Designing a minibinder against a Schleiferilactobacillus phosphatase-domain protein

Our target is a tyrosine specific protein phosphatases domain-containing protein from Schleiferilactobacillus, or possibly one domain of it: MTQRLLPITSGWNFRELGGYPTKTGETTKYHKILRSGGLEKLNKTDQQYLIDYGLNIDMDFRSTEEREDYPDVVPEGVRYIFNPVLAEDETQNSKTAAQLKEQMRQDPQNGYAHMLQVYRDIVHQTHTQDAYKRFFDALLTNEQDGQTLLFHCAAGKDRTGMGAYFFLSALDVPEDVILEDYLLTNTVTKERLADMVKAVRADGGNETMVKNIQSLYSVSADYLAAARHAIDNMSGSTPNYLKEVLSLSDDDLADLKRIYTEKK

We start from this minibinder of 87 residues: SESDEDKRRRYRLIVRLLDELAASADRDPQEAVRVLRVLIKIYEAMPDPDSRKFVAQMIASDLEEALKSPDPEIREVARELKDLMER

Predicted structure:
């Protein structure tokens, strides 16, 4: 049985990118590509589920520090690829964790502003661009039907959400469908955010901190729009960005469609 | 007195202006100068010192690139913004 959300109990935000329509009448294939949050707590049942699902590649977008602190539990036979998209240092060279934490106490919209900046940096930074090139290289090697590539970060929302944005754009999935997939993270992480807000209040946090936590640990159409605006200014369009910045040839794009889409 | 949505709108404008600055710095230096002058006006109009400090940190990386520009007018206006932010 194929569905959007996978029945994974020892992780979060595990879902299919199959079943989406393209502008040219195809549908994205099931059992080819998954997005998720972290894998650090996968139990044996969920590992076996993913093996049986066809999991072939685990692509980890997290930083070196995140990997060291919370190593992936990689199912047997699965190839692990470490491909950090953002290091905190590379996207916030003028900020420390202490500065960000203090800013979260100062104004309730500082978290929102920070997220706008993160999405801009994802588009502009050479390190990040190189990581998404490696993402597409791996996608192009994953040719066999039924072999699944999973890509993830910690929460499966931003680094992963931009990976999904680029992947679905390369397949000509309509932008409203891509946005709908992007915003699904809010639905599937609603309880985790509520728990974080409870913890912040229990620790004496005020409404300024609560609003900032809500901005930092959710997704917004405004965040994706910040990335799209940066792409438009840099390259004129997302298709141009894919070709010019992420170096996808016309042959690469044709291969991606062959591998990841099928006729309805 | 500034609403949450007014603050969000200002931040969306700032990041869009930073994108336009980055895109125009080599291609259209007069446009880059104009964008820097708009950032100066936004910064001057902000009522709250903590918000100003946050925006200064937000802009810092793009401002450092503008200060290195081969275009002397870009460098001059970038220095004007930097001086204003360090006041």
């Amino acid at each position: 049985m194929t569905q959007r959300l996978l029945p994974i109990t020892s992780g979060w935000n595990f879902r299919e990118l199959g079943g989406y329509p393209t502008k040219t009448g195809e549908t994205t294939k099931y059992h080819k590509i998954l997005r998720s949050g972290g894998l650090e707590k996968l139990n044996k049942t969920d590992q076996q589920y993913l093996i049986d699902y066809g999991l072939n590649i685990d692509m980890d977008f997290r930083s070196t520090e995140e990997r060291e602190d919370y190593p992936d539990v990689v199912p047997e036979g699965v190839r692990y690829i470490f491909n950090p998209v953002l290091a905190e240092d590379e996207t916030q060279n003028s900020k420390t964790a202490a500065q960000l934490k203090e800013q979260m106490r100062q104004d309730p919209q500082n978290g929102y502003a920070h997220m706008l900046q993160v999405y801009r940096d994802i588009v502009h930074q050479t390190h990040t661009q190189d990581a998404y090139k490696r993402f597409f290289d791996a996608l192009l090697t994953n040719e066999q039907d039924g072999q699944t590539l999973l890509f993830h970060c910690a929460a499966g929302k931003d680094r992963t959400g931009m990976g999904a944005y680029f992947f679905l754009s390369a397949l000509d999935v309509p932008e409203d469908v891509i946005l709908e997939d992007y915003l699904l993270t809010n639905t599937v992480t609603k309880e985790r955010l509520a728990d974080m807000v409870k913890a912040v209040r229990a620790d004496g946090g005020n409404e300024t901190m609560v609003k900032n936590i809500q901005s930092l640990y959710s997704v917004s159409a405004d965040y994706l729009a910040a990335a799209r605006h940066a792409i438009d200014n840099m390259s004129g369009s997302t298709p141009n960005y894919l070709k010019e910045v992420l170096s996808l040839s016309d042959d690469d794009l044709a291969d991606l469609k062959r591998i990841y889409t099928e006729k309805k | 007195s500034e609403s949450d949505e007014d603050k969000r709108r200002r931040y969306r404008l700032i990041v869009r202006l930073l994108d336009e600055l980055a895109a125009s710095a080599d291609r259209d230096p007069q446009e880059a100068v104009r964008v820097l002058r708009v950032l100066i006006k936004i910064y001057e109009a902000m009522p709250d010192p903590d918000s100003r400090k946050f925006v200064a940190q937000m802009i810092a990386s793009d401002l450092e690139e503008a200060l290195k520009s081969p275009d002397p007018e870009i460098r001059e206006v970038a220095r004007e913004l930097k001086d204003l932010m360090e006041r």

The site is mostly helical. On binder helix 1, Tyr11 lies against target Gln109 and Ala113, and Val15 against Leu116 and Arg120. From helix 3, Phe54 and Met58 also meet Ala113. Salt bridges surround this patch, joining binder Asp4 to target Lys211, Lys7 to Asp107, Arg12 to Asp222, and both Asp19 and Asp62 to Arg120.

All the structures and outcomes here are predictions about the interface, untested by experiment. Each round mutates the best design so far, which we call the reference.

Round one puts aspartate in place of both Glu2 and Ser3, glutamate in place of Arg16, and glutamine in place of Ser51. It ranks about the same, so the reference stays. The binder sits differently, however: Arg16 rested on target His229, whereas Glu16 lies near the like charge of target Glu143. The other mutated residues make no steady contact.

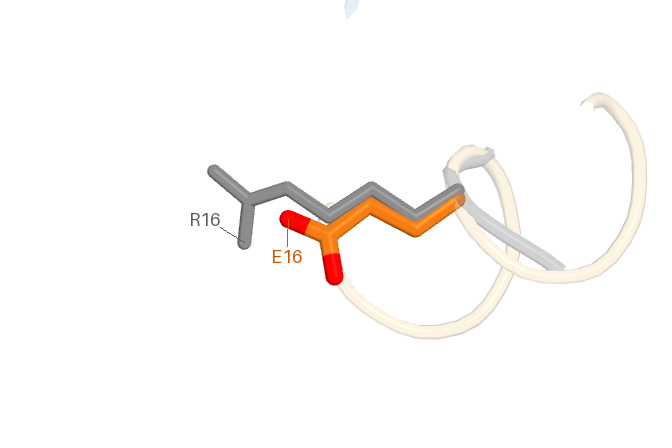
Glutamate in place of Arg16, binders superimposed, with the old side chain gray and the new orange; target residues, blue elsewhere, are too distant to draw. The close-ups each come from a single predicted structure, whose polar contacts are dashed; the text follows the consensus of the predictions, so the two can differ.

Round two tries tyrosine in place of Val15. The predicted effect is neutral, and we keep valine. Again the binder moves, with the tyrosine meeting target Ile81, Ala138 and Thr141. The ring may be too large for valine's spot beside Leu116 and Arg120.

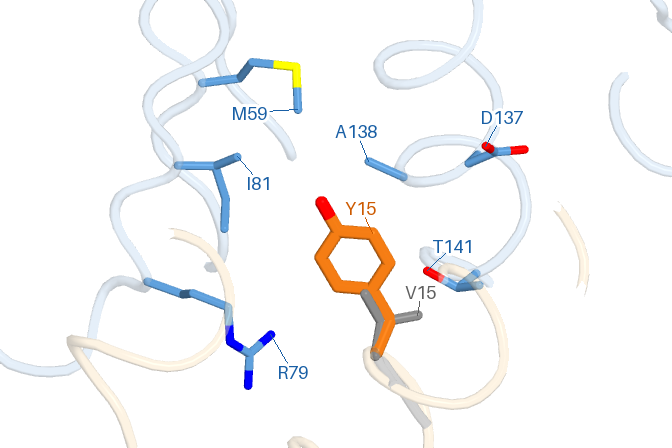
Tyrosine in place of Val15, binders superimposed, with target Ile81, Ala138 and Thr141.

Round three combines tyrosine in place of both Val15 and Glu20, glutamine in place of Phe54, and lysine in place of Met58. This variant is predicted to bind far worse. It has no reliable placement, so we cannot read its contacts. Crowding position 15 while making the side chains over target Ala113 polar could plausibly spoil the central packing.

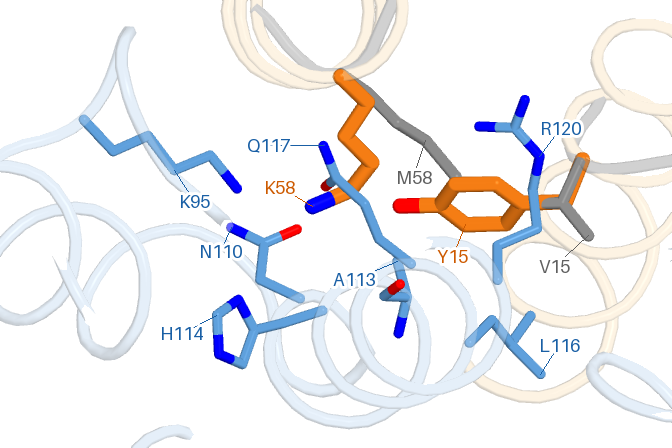
Tyrosine in place of Val15 and lysine in place of Met58, overlaid on the reference pose, with target Ala113, Leu116 and Arg120.

In round four we have valine in place of Arg8, tryptophan in place of Val15, isoleucine in place of Asp50, and asparagine in place of Phe54. It ranks far worse, and no convincing complex emerges. Valine cannot supply Arg8's hydrogen bond to target Gln109, and bulk at 15 again accompanies polarity at 54. Any of these might contribute.

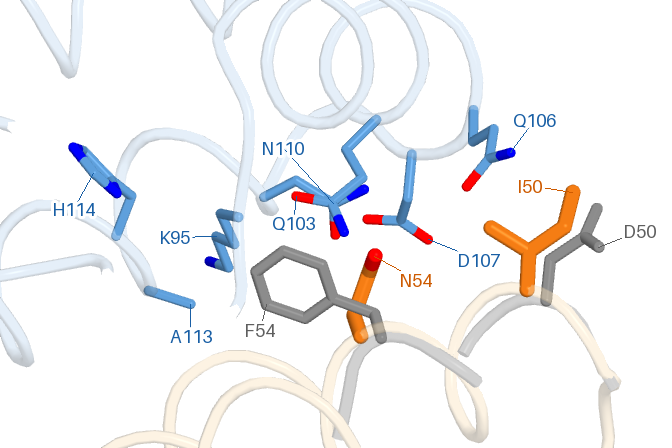
Asparagine in place of Phe54 and isoleucine in place of Asp50, overlaid on the reference pose, with target Gln106, Asn110 and Ala113.

Round five puts isoleucine in place of Tyr11, and the predicted effect is negative. Isoleucine still touches target Gln109 and Ala113, and adds Tyr112. Nearby, binder Lys7 loses its salt bridge to Asp107, while Phe54 gains packing and Asp4 trades packing on Gln109 for a hydrogen bond. These mixed changes do not clearly explain the decline.

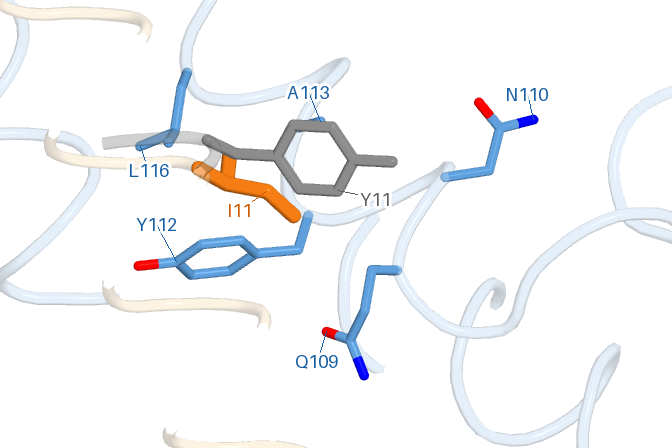
Isoleucine in place of Tyr11, with target Gln109, Tyr112 and Ala113.

Round six tries glutamine in place of Ser51 on its own. It is predicted to bind better and becomes the reference. Serine only grazed target Asp107; glutamine rests against it and forms a hydrogen bond to Asn110. The longer polar side chain apparently spans a gap that serine cannot. In round one, with the binder sitting differently, this same glutamine had no partner.

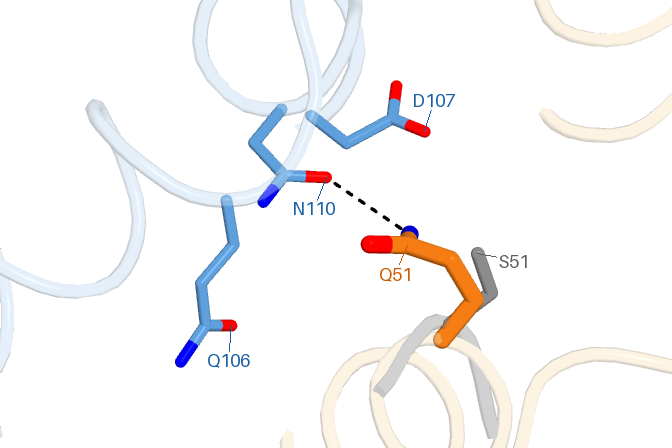
Glutamine in place of Ser51, with target Gln106, Asp107 and Asn110.

Round seven brings lysine in place of Asp4, arginine in place of Lys7, serine in place of Tyr11, and threonine in place of Val15. The result is expected to be a far weaker binder, and its position is uncertain. Lysine reverses the charge that paired with target Lys211, while serine and threonine offer less nonpolar surface to Ala113 and Leu116. Either could be costly.

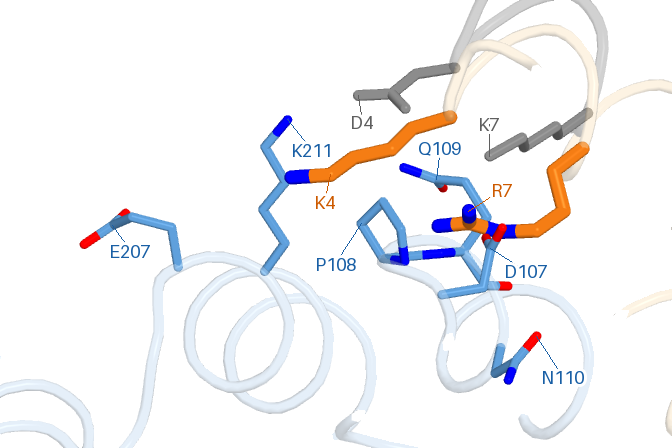
Lysine in place of Asp4 and arginine in place of Lys7, overlaid on the reference pose, with target Asp107, Gln109 and Lys211.

Round eight pairs glutamine in place of Glu20 with arginine in place of Ser61. It ranks better, and both mutations join the reference. Position 20 merely brushes target Asn233 before and after. Ser61 had no steady partner, but arginine reaches target Asp121 and forms a salt bridge, despite the positive Arg120 nearby. That bridge is the likelier explanation, though neither mutation is tested alone.

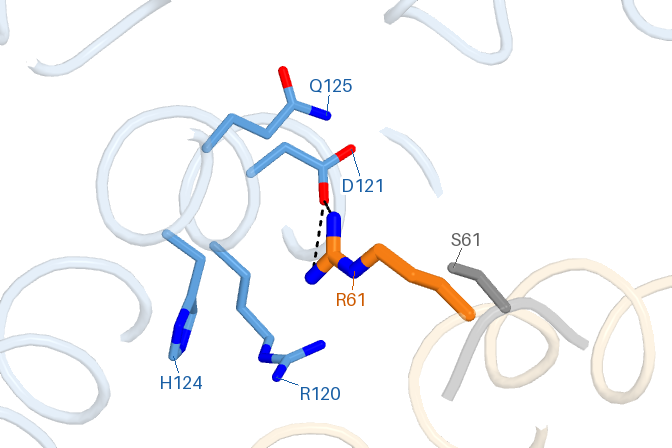
Arginine in place of Ser61, with target Arg120 and Asp121.

In round nine, serine in place of Asp50 leaves predicted binding about the same, so aspartate stays. Contact with target Gln106 disappears. Elsewhere, binder Asp19 gains a hydrogen bond to His124, and Arg61 no longer sits close to Arg120. Either the Gln106 contact matters little or these changes offset its loss.

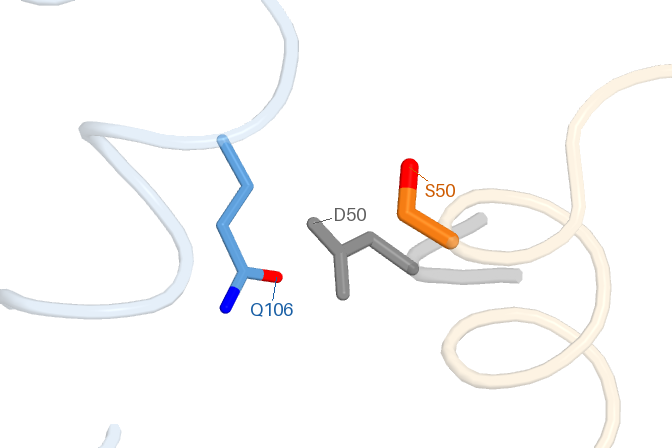
Serine in place of Asp50, with target Gln106.

Round ten has tryptophan in place of Arg16 and valine in place of Gln57. It ranks about level with the reference and is not kept. Position 16 stops touching target His229, and position 57 loses its hydrogen bond to Gln103. Those contacts may be dispensable, although new hydrogen bonds from binder Asp19 to His124 and Gln20 to Asn233 could be compensating.

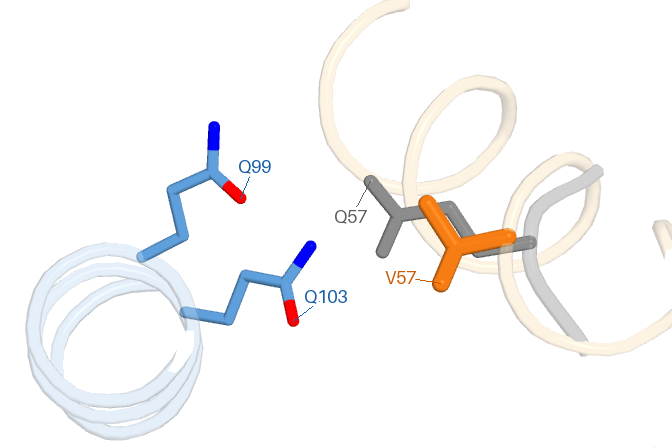
Valine in place of Gln57, with target Gln99 and Gln103.

Round eleven uses tyrosine in place of Arg16 and asparagine in place of Asp19. The predicted effect is strongly negative. Asp19 made a salt bridge to target Arg120 and hydrogen bonds to His229 and the backbone of Ala230. Now the binder shifts, leaving Tyr16 without a steady partner and Asn19 just skimming target Arg79. Since position 16 has tolerated other replacements, we suspect the lost charge at 19, without being able to isolate it.

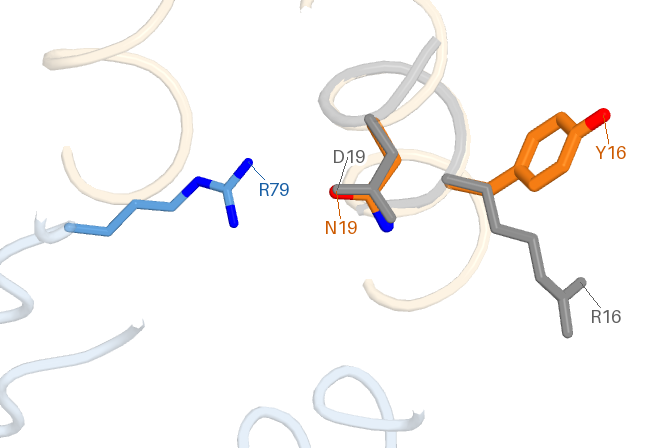
Asparagine in place of Asp19 and tyrosine in place of Arg16, binders superimposed, with target Arg79.

Round twelve brings threonine in place of Ser3, leucine in place of Tyr11, glutamine in place of Arg16, and isoleucine in place of Phe54. This is expected to be a stronger binder, and all four mutations carry forward. Leu11 lies against target Tyr112 and Ala113, while Ile54 keeps Asn110 and exchanges Gln103 and Ala113 for Asp107 and Gln109. Gln16 retains the His229 contact, and Thr3 stays off the target. The smaller aliphatic side chains may fit well together, but we cannot divide the credit. Binder Lys7 loses its salt bridge here too, making that loss a doubtful explanation for round five.

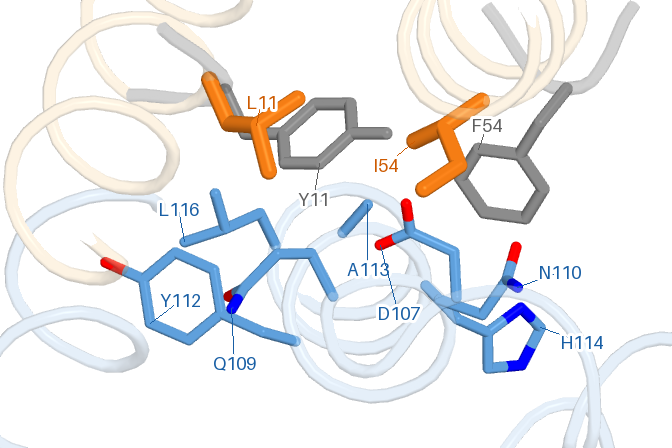
Isoleucine in place of Phe54 and leucine in place of Tyr11, with target Asp107, Asn110, Tyr112 and Ala113.

Round thirteen puts lysine in place of Arg8, arginine in place of Leu11, methionine in place of Arg12, and proline in place of Ile54. It ranks far worse. Position 8 loses hydrogen bonds to target Gln109 and Ser215, and position 12 loses its hydrogen bond to Tyr112 and salt bridge to Asp222. Proline touches only Asp107 and may distort helix 3. A new salt bridge from Arg11 to target Asp107 seems insufficient to compensate.

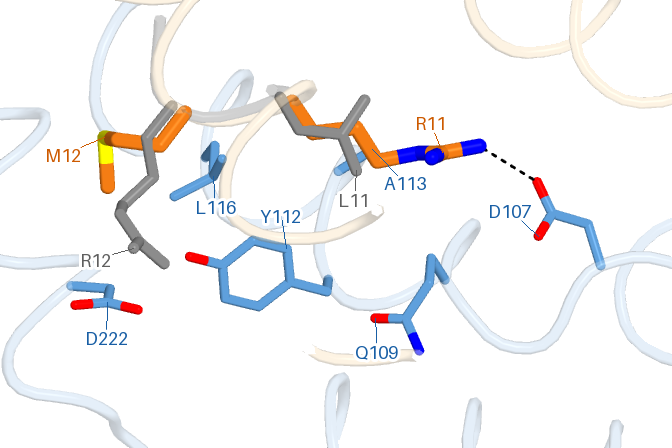
Arginine in place of Leu11 and methionine in place of Arg12, with target Asp107, Tyr112 and Asp222.

Round fourteen tries methionine in place of Asp4, glutamate in place of Ala22, serine in place of Ala23, and arginine in place of Gln51. It is predicted to bind far worse, with no dependable pose to inspect. Methionine cannot reproduce Asp4's salt bridge to target Lys211 or its hydrogen bond to Gln109. That may matter, but so may the changes facing target His124, Asn233 and Asp107.

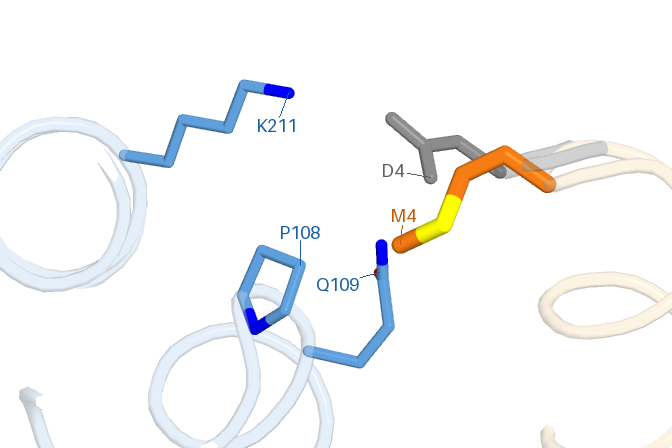
Methionine in place of Asp4, overlaid on the reference pose, with target Pro108, Gln109 and Lys211.

The best design is therefore the one from round twelve, which ranks far better than the start and has a confidently predicted interface. It carries Thr3, Leu11, Gln16, Gln20, Gln51, Ile54 and Arg61: SETDEDKRRRLRLIVQLLDQLAASADRDPQEAVRVLRVLIKIYEAMPDPDQRKIVAQMIARDLEEALKSPDPEIREVARELKDLMER

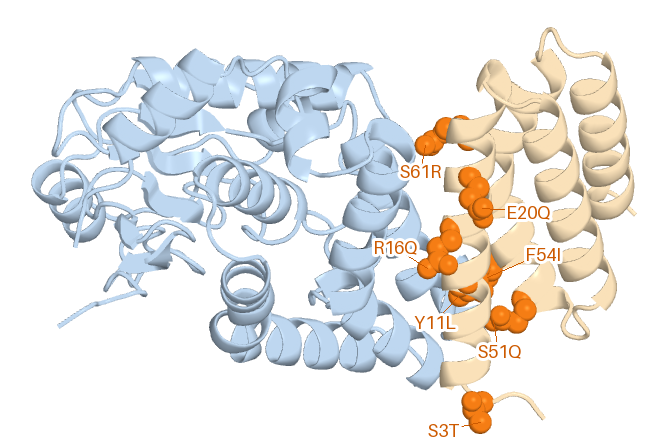
The whole final complex, with the target pale blue, the binder pale orange, and side chains that differ from the start as orange spheres.

So what does this target want? The predictions favor a nonpolar center of binder Leu11, Val15, Ile54 and Met58, covering the target surface from Gln109 to Arg120. Around it they favor matched charges: binder Asp4 with Lys211, Arg12 with Asp222, Asp19 and Asp62 with Arg120, and Arg61 with Asp121. They also favor long hydrogen-bonding side chains, arginine at 8 and glutamine at 51, the latter being the only gain shown by a single mutation. Binder positions 16, 50 and 57 look more forgiving.

They argue against bulky rings at 15, isoleucine alone at 11, polar replacements in the center, proline in helix 3, and removing the charges at 4, 12 or 19. Most of these warnings come from grouped mutations, so they are firmer as a pattern than for any one position.